Target, a DUF2218 domain-containing protein (possibly one domain of it) from an unclassified Rathayibacter: MIALRADVGGLDSRALPELLRRLRRHRHVQVGGRQWIAVLPEVGSVLLTDGAELVLDVLVERRALLPIVIDALEAELRRDGFRERLALRWSTPDAVPVPFR

Starting antibody Fv: VH: DVQLQESGPSLVKPSQTLSLTCSVTGDTMMFLRWSWIRKFPGNRLEYMGYVHESGDTYYNPSLKSRISITRDTSKNQYYLDLNSVTTEDTATYYCANLLYGYWGQGTLVTVSA VL: DIVLTQSPATLSVTPGNSVSLSCRASQSVDDLLHWYQQKSHESPRLLIKYADTLESGIPSRFRGRGRGTRFRLSINSVETEDFGMYFCQQLGVKMNTFGGGTKLEIK

Predicted complex (target, then binder):
Amino acid sequence: MIALRADVGGLDSRALPELLRRLRRHRHVQVGGRQWIAVLPEVGSVLLTDGAELVLDVLVERRALLPIVIDALEAELRRDGFRERLALRWSTPDAVPVPFR
Amino acid sequence: DVQLQESGPSLVKPSQTLSLTCSVTGDTMMFLRWSWIRKFPGNRLEYMGYVHESGDTYYNPSLKSRISITRDTSKNQYYLDLNSVTTEDTATYYCANLLYGYWGQGTLVTVSA
Amino acid sequence: DIVLTQSPATLSVTPGNSVSLSCRASQSVDDLLHWYQQKSHESPRLLIKYADTLESGIPSRFRGRGRGTRFRLSINSVETEDFGMYFCQQLGVKMNTFGGGTKLEIK
């Protein structure tokens, strides 16, 4: 298992609330005051943490899948030009976030 | 509980456009990517391309000038158009999601005068 | 494009015996390789995902292994329902490719 993280900033004040709304259209469950787990097709389970930025944490089964999972997430974000309203930084952190543990 | 079904004509004349529909049914309609694959006589499989729910596409370079893959998300239908067909386009055509291994039944299309 | 070469092209076996099928990639695909079975007039059936992971509902007599450029599908104690075509598929970000297939037939 590999942890994949996206740190997402909004380039305008409405981008992050809209991103959260879009991601929660998928099957999801709230797991904290500002945390949800959503199930995205072709990506898997994503932990959403709502703070100053929106943090997306994904457990990826295999390191080789990282490019495919990243492309799937980016493709979801490109709908209707929405991706251009976001600033994303990808990383592979050493630890798996709670509640994935 | 996801099902894919191809439909369209079984016979197409040379130089015409081959047009097929993939209808998807099941629990969720938020699939990210739908592919078309064809199997030639002799069992050779060829990846043709995909359309993503967002509208992004990818086409096999060998078909790029002739192929179009489109979607109607309100109908959960995905379309293949292959222009200027020849007898070499005779094949069984499948729609699929290759990450999860979902395949339709396949539809045989014969290109003949 | 990544080329997948399957061998042998045809494999004859008596039910009850075991077989191994080969798939070779022209460049490394890590473990992003699926195995399918396809019987006459049927769609492909996913057997093994990611080189070695058995798909749900597939009998445990099927086993995959490999990484990089060399992959094998093993069938222990072949049953009569196992005869048909077997394909390997490389899973890519954009392009996907398929092997030429191995026909498994009764000896």

The site combines a helical face of the target (A64 to R78), strand residue V39, and loop residues including P41, E42, R62 and R79. Numbering is sequential along each chain. All structures and effects here are a model's predictions, plausible but unverified by experiment.

## VH N97S and VL L91D

VH N97 hydrogen-bonds to target E42, and VL L91 rests against target I68. With serine and aspartate in their places, predicted affinity decreases sharply. The model finds no reliable binding pose. Serine may be too short to reach E42, and a carboxylate is a poor partner for isoleucine, but either substitution could be responsible.

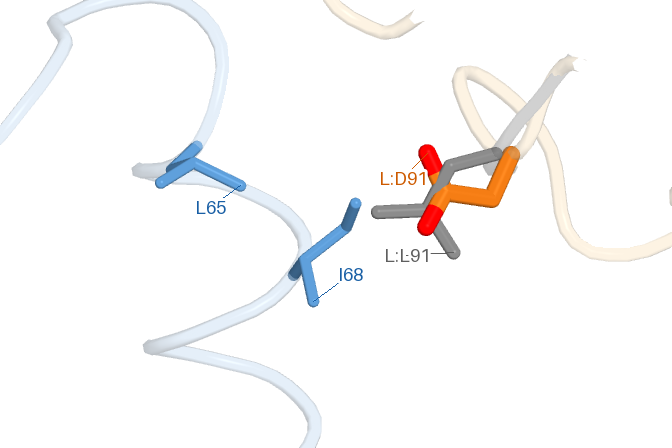
VL L91D near target L65 and I68, overlaid on the earlier pose, with the old side chain gray, the new one orange and target residues blue. Only one of the repeated predictions is pictured each time, with dashes for its possible hydrogen bonds; some don't hold up in repeat predictions, and the text doesn't count them.

## VH L32Q

In CDR-H1, L32 lies against target P41 and E42. Glutamine leaves the modelled interaction about as strong as before, so the working design stays the same. Q32 keeps that packing and adds hydrogen bonds involving the backbone at target P41 and A72. Meanwhile VH S54 loses its bond to the target A75 backbone, which may offset the gain.

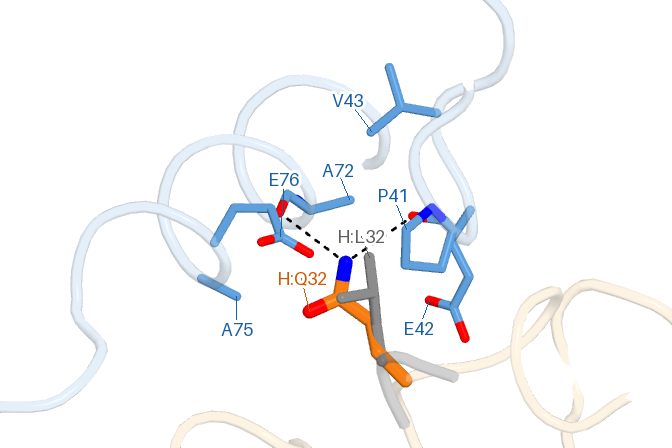
VH L32Q with target P41, E42, A72 and A75.

## VL D30E

D30 in CDR-L1 touches target A64, and this mutant lengthens it by a methylene. The modelled interaction gets much weaker. No dependable pose emerges, and the original contact doesn't explain such a large response.

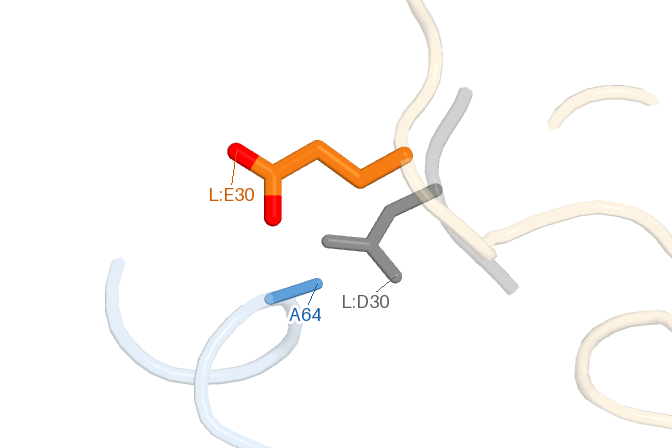
VL D30E beside target A64.

## VL V93A

Alanine replaces the CDR-L3 valine that sits on target P67 and D71. Predicted affinity decreases steeply. The complex can't be placed with confidence, perhaps because this version of the interface relies on valine's packing against the helix.

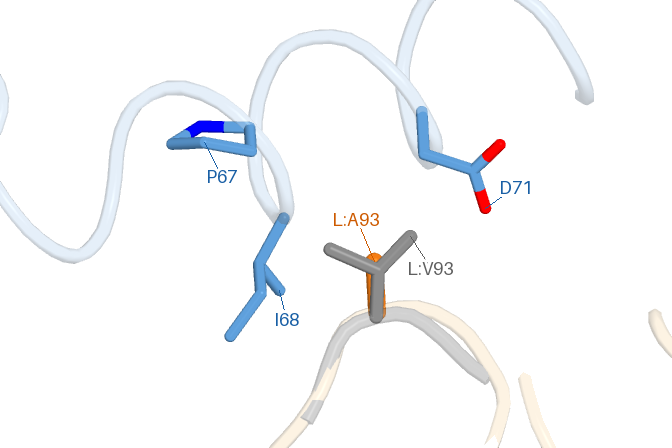
VL V93A with target P67, I68 and D71.

## VL D31E, L32M and V93N

In VL, D31 forms a salt bridge with target R62, L32 covers target A64 and L65, and V93 meets target P67 and D71. Changing all three makes the modelled interaction far weaker. The pose is uncertain. Flexible methionine or polar asparagine could spoil the nonpolar fit, but this mutant can't separate the effects.

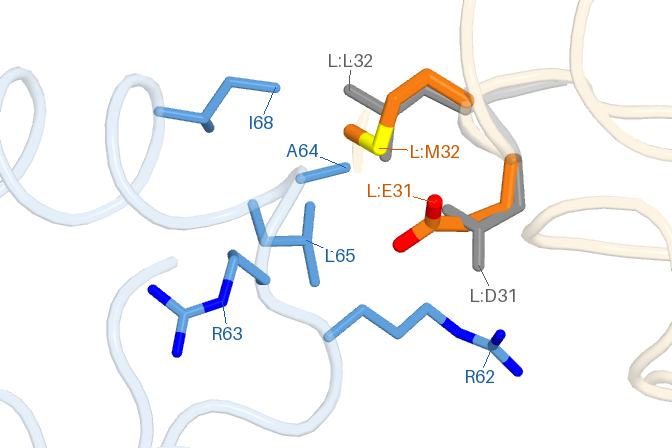
VL L32M and D31E overlaid on the earlier pose, near target R62, A64, L65 and I68.

## VL D31E

Here the aspartate paired with target R62 becomes glutamate on its own. Predicted affinity increases, and this becomes the working design. E31 keeps the salt bridge and also packs along R62, probably thanks to its extra reach. The previous mutant's trouble therefore likely involves VL L32M, V93N or the combination.

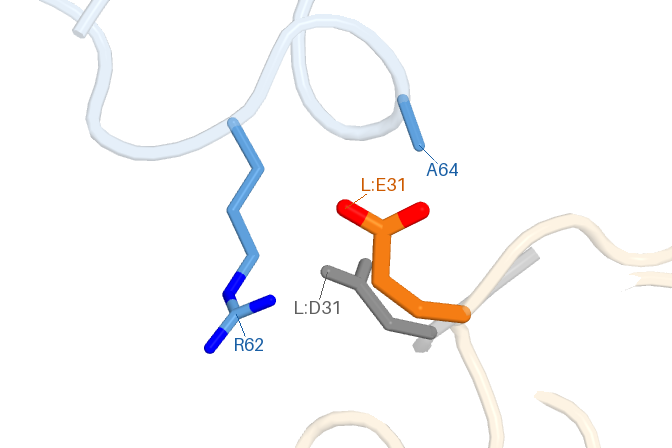
VL D31E with target R62 and A64.

## VH R33H and VL E31D

VH R33 makes a salt bridge to target D71 and a backbone hydrogen bond to target E42. The second substitution reverts VL E31, the partner of target R62. Together they give a weaker modelled interaction. H33 engages E42 but has no bridge to D71, while D31 keeps its bridge and loses the packing. Both losses may matter, though the reversion alone could account for the decline.

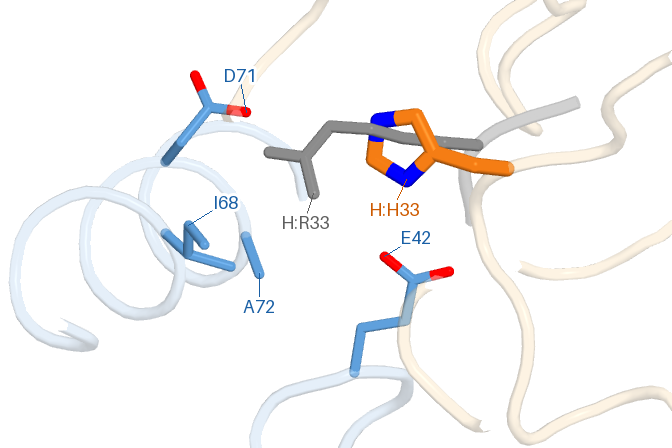
VH R33H with target E42, I68, D71 and A72.

## VL Y50F and G92R

VL Y50 lies across target R62 and L65, while VL G92 only grazes target I68. For this pair, predicted affinity decreases greatly. There is no trustworthy pose to inspect. Putting a bulky cation in place of glycine could crowd the interface or distort CDR-L3, making G92R the likelier suspect, though it isn't tested alone.

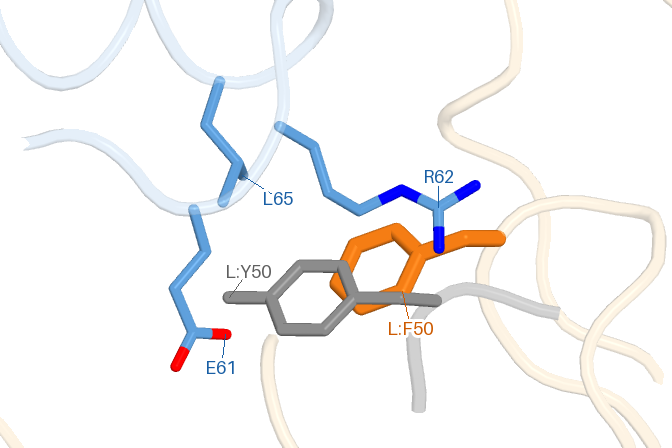
VL Y50F with target E61, R62 and L65.

## VL Y50T and L91I

These substitutions put beta-branched side chains where VL Y50 contacts target R62 and L65 and where VL L91 contacts target I68. The modelled interaction gets considerably weaker. The Fv has no convincing placement. Threonine lacks the ring's broad surface and isoleucine moves bulk toward the backbone, so either could loosen the packing.

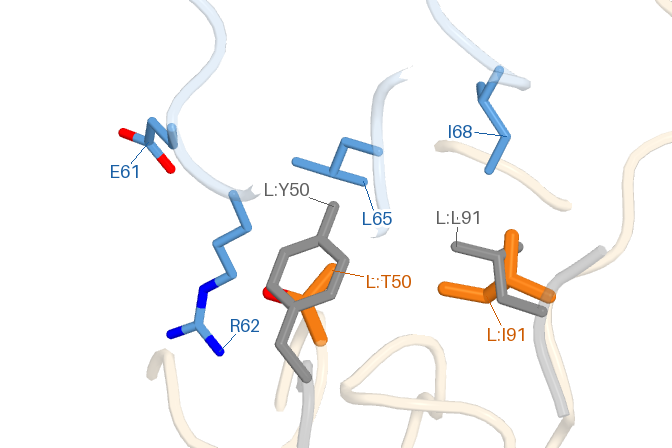
VL Y50T and L91I with target R62, L65 and I68.

## VH M30Y and E53W

VH M30 touches target V39 and bonds backbone to backbone with target E42. In the working design, VH E53 forms a salt bridge with target R79. With aromatics at both positions, predicted affinity decreases. Y30 preserves methionine's contacts, but W53 hardly reaches R79. The lost charge pair is a plausible cause, along with packing lost elsewhere at target A75 and I68.

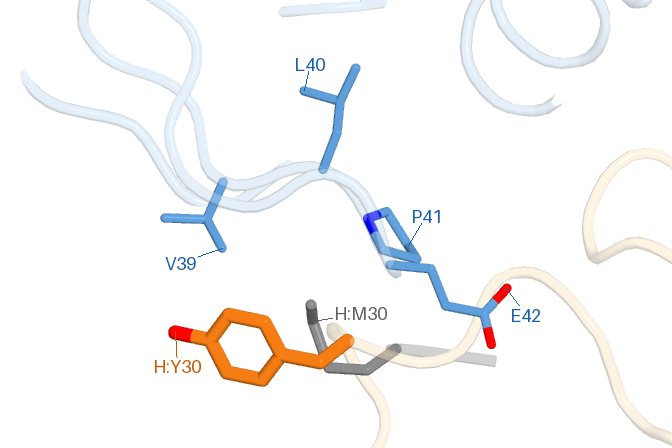
VH M30Y with target V39, L40, P41 and E42.

## VL L32I

The CDR-L1 leucine over target A64 and L65 becomes its isomer. The result is a much weaker modelled interaction. The model can't settle on a pose. Since size and hydrophobicity barely change, leucine's shape probably matters here.

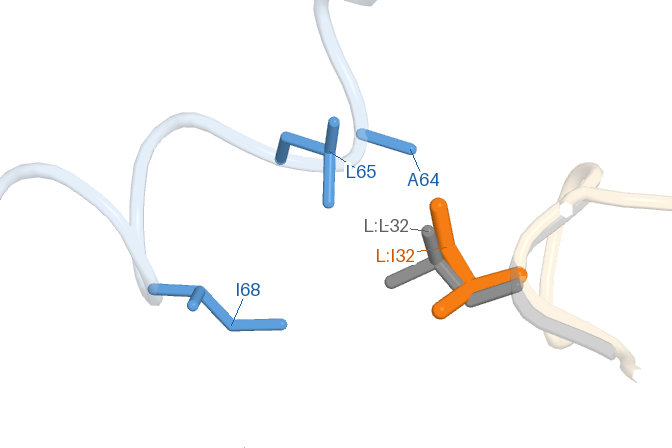
VL L32I overlaid on the earlier pose, near target A64, L65 and I68.

## VH L32Q, VH H52Y and VL V93A

In the working design, VH L32 contacts target P41, E42 and A72, VH H52 touches target A75, and VL V93 meets target P67, I68 and D71. The modelled interaction gets stronger, and all three substitutions are carried forward.

The pose shifts. Y52 spreads over target D71, A72 and A75, hydrogen-bonding to D71 and the A72 backbone. A93 still reaches P67 and I68, while Q32 has no consistent partner. Tyrosine's ring and hydroxyl are an appealing explanation, but H52Y is never isolated. V93A was very costly alone, so its effect apparently depends on its surroundings.

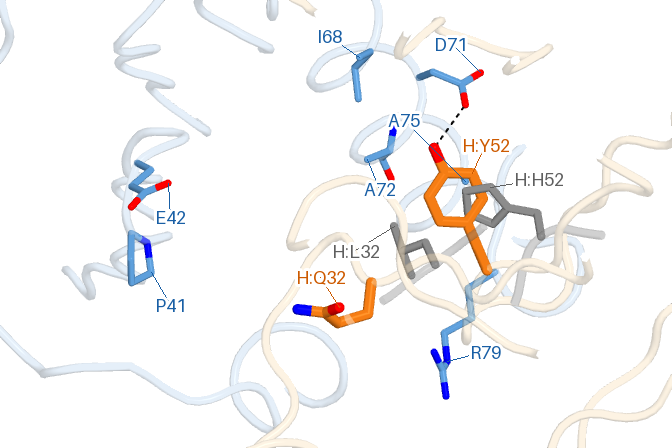
VH H52Y and L32Q with target P41, E42, D71, A72 and A75.

## VH F31Y, R33K and D56F

VH F31 now nestles among target L40, V46, A72 and L73. VH R33 pairs with target D71, and VH D56 with target R78. Predicted affinity decreases when all three are replaced. The pose moves again: Y31 sits by target H26 and P41, K33 contacts target E42 without bridging to D71, and F56 offers only packing against target A75 and R78. Losing the charge pairs probably hurts, and the nonpolar pocket may disfavor tyrosine's hydroxyl.

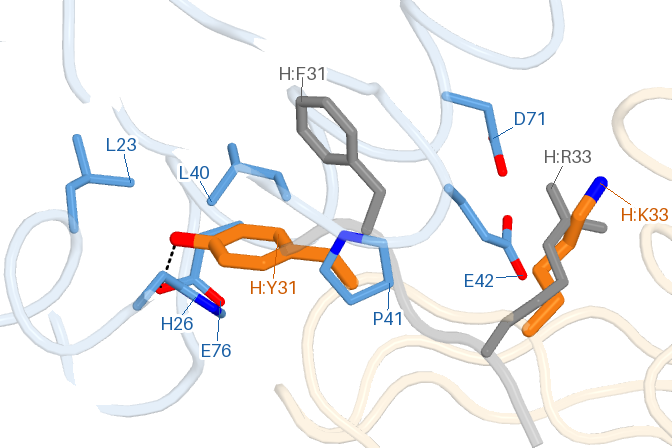
VH F31Y and R33K with target H26, L40, P41, E42 and D71.

## VL D30E and Y50F

VL D30 still touches target A64, and VL Y50 still covers target R62 and L65. This time predicted affinity increases, and the mutant becomes the working design.

E30 and F50 keep the same partners, but the pose shifts. VH M30 regains its contacts with target V39 and E42, and VH Q32 bonds to the target P41 backbone. The benefit may come from this reseating, as the local contacts don't explain it. Both substitutions appeared earlier in much weaker mutants, which again points to context.

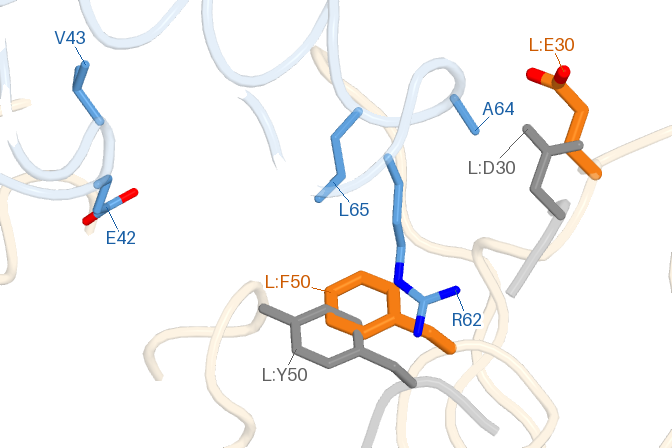
VL Y50F and D30E with target R62, A64 and L65.

## VH Y100T and VL E30P

VH Y100 leans on target E42, and VL E30 on target A64. With threonine and proline, the modelled interaction gets far weaker. No credible pose remains. Removing the ring could leave a gap beside E42, and proline could strain CDR-L1.

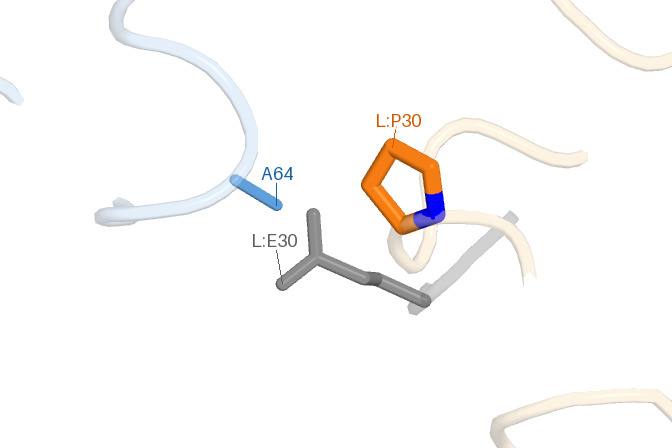
VL E30P overlaid on the earlier pose, beside target A64.

## The resulting design

The best design carries VH L32Q and H52Y with VL D30E, D31E, Y50F and V93A. Its modelled interaction is far stronger than the starting Fv's, and its interface is predicted with confidence.

Final sequence: VH: DVQLQESGPSLVKPSQTLSLTCSVTGDTMMFQRWSWIRKFPGNRLEYMGYVYESGDTYYNPSLKSRISITRDTSKNQYYLDLNSVTTEDTATYYCANLLYGYWGQGTLVTVSA VL: DIVLTQSPATLSVTPGNSVSLSCRASQSVEELLHWYQQKSHESPRLLIKFADTLESGIPSRFRGRGRGTRFRLSINSVETEDFGMYFCQQLGAKMNTFGGGTKLEIK

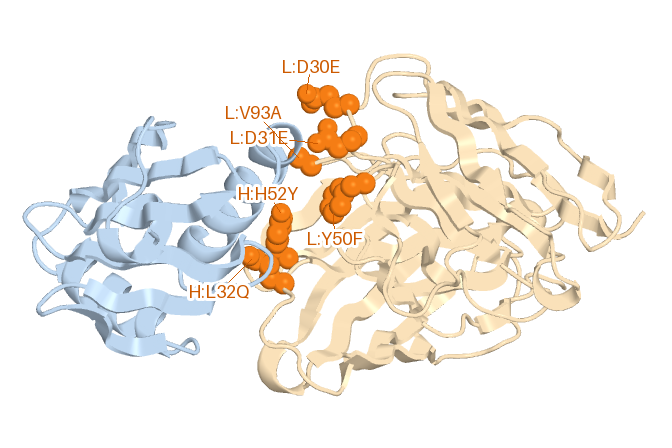
The final complex, with the target pale blue, the binder pale orange and side chains that differ from the start as orange spheres.

## What the predictions favor

On the helix, the predictions favor nonpolar packing: leucine at VL 32 against target A64 and L65, leucine at VL 91 against target I68, and an aromatic at VL 50 across target R62 and L65. Tyrosine at VH 52 appears well suited to target D71, A72 and A75.

Around that core, they favor complementary charges. Glutamate at VL 31, facing target R62, is the only improvement isolated to one substitution. VH R33 and VL K94 meet target D71, and VH D56 meets target R78. The target's P41 and E42 loop is held by hydrogen bonds from VH M30, Q32, R33 and N97, with packing from VH L99 and Y100.

Avoid isoleucine at VL 32. On less direct evidence, avoid trading salt bridges for aromatic bulk, putting charge at VL 91 or 92, and removing the rings at VL 50 or VH 100. Judge VL D30E and V93A in context, since each lowers predicted affinity alone yet belongs to the best combination.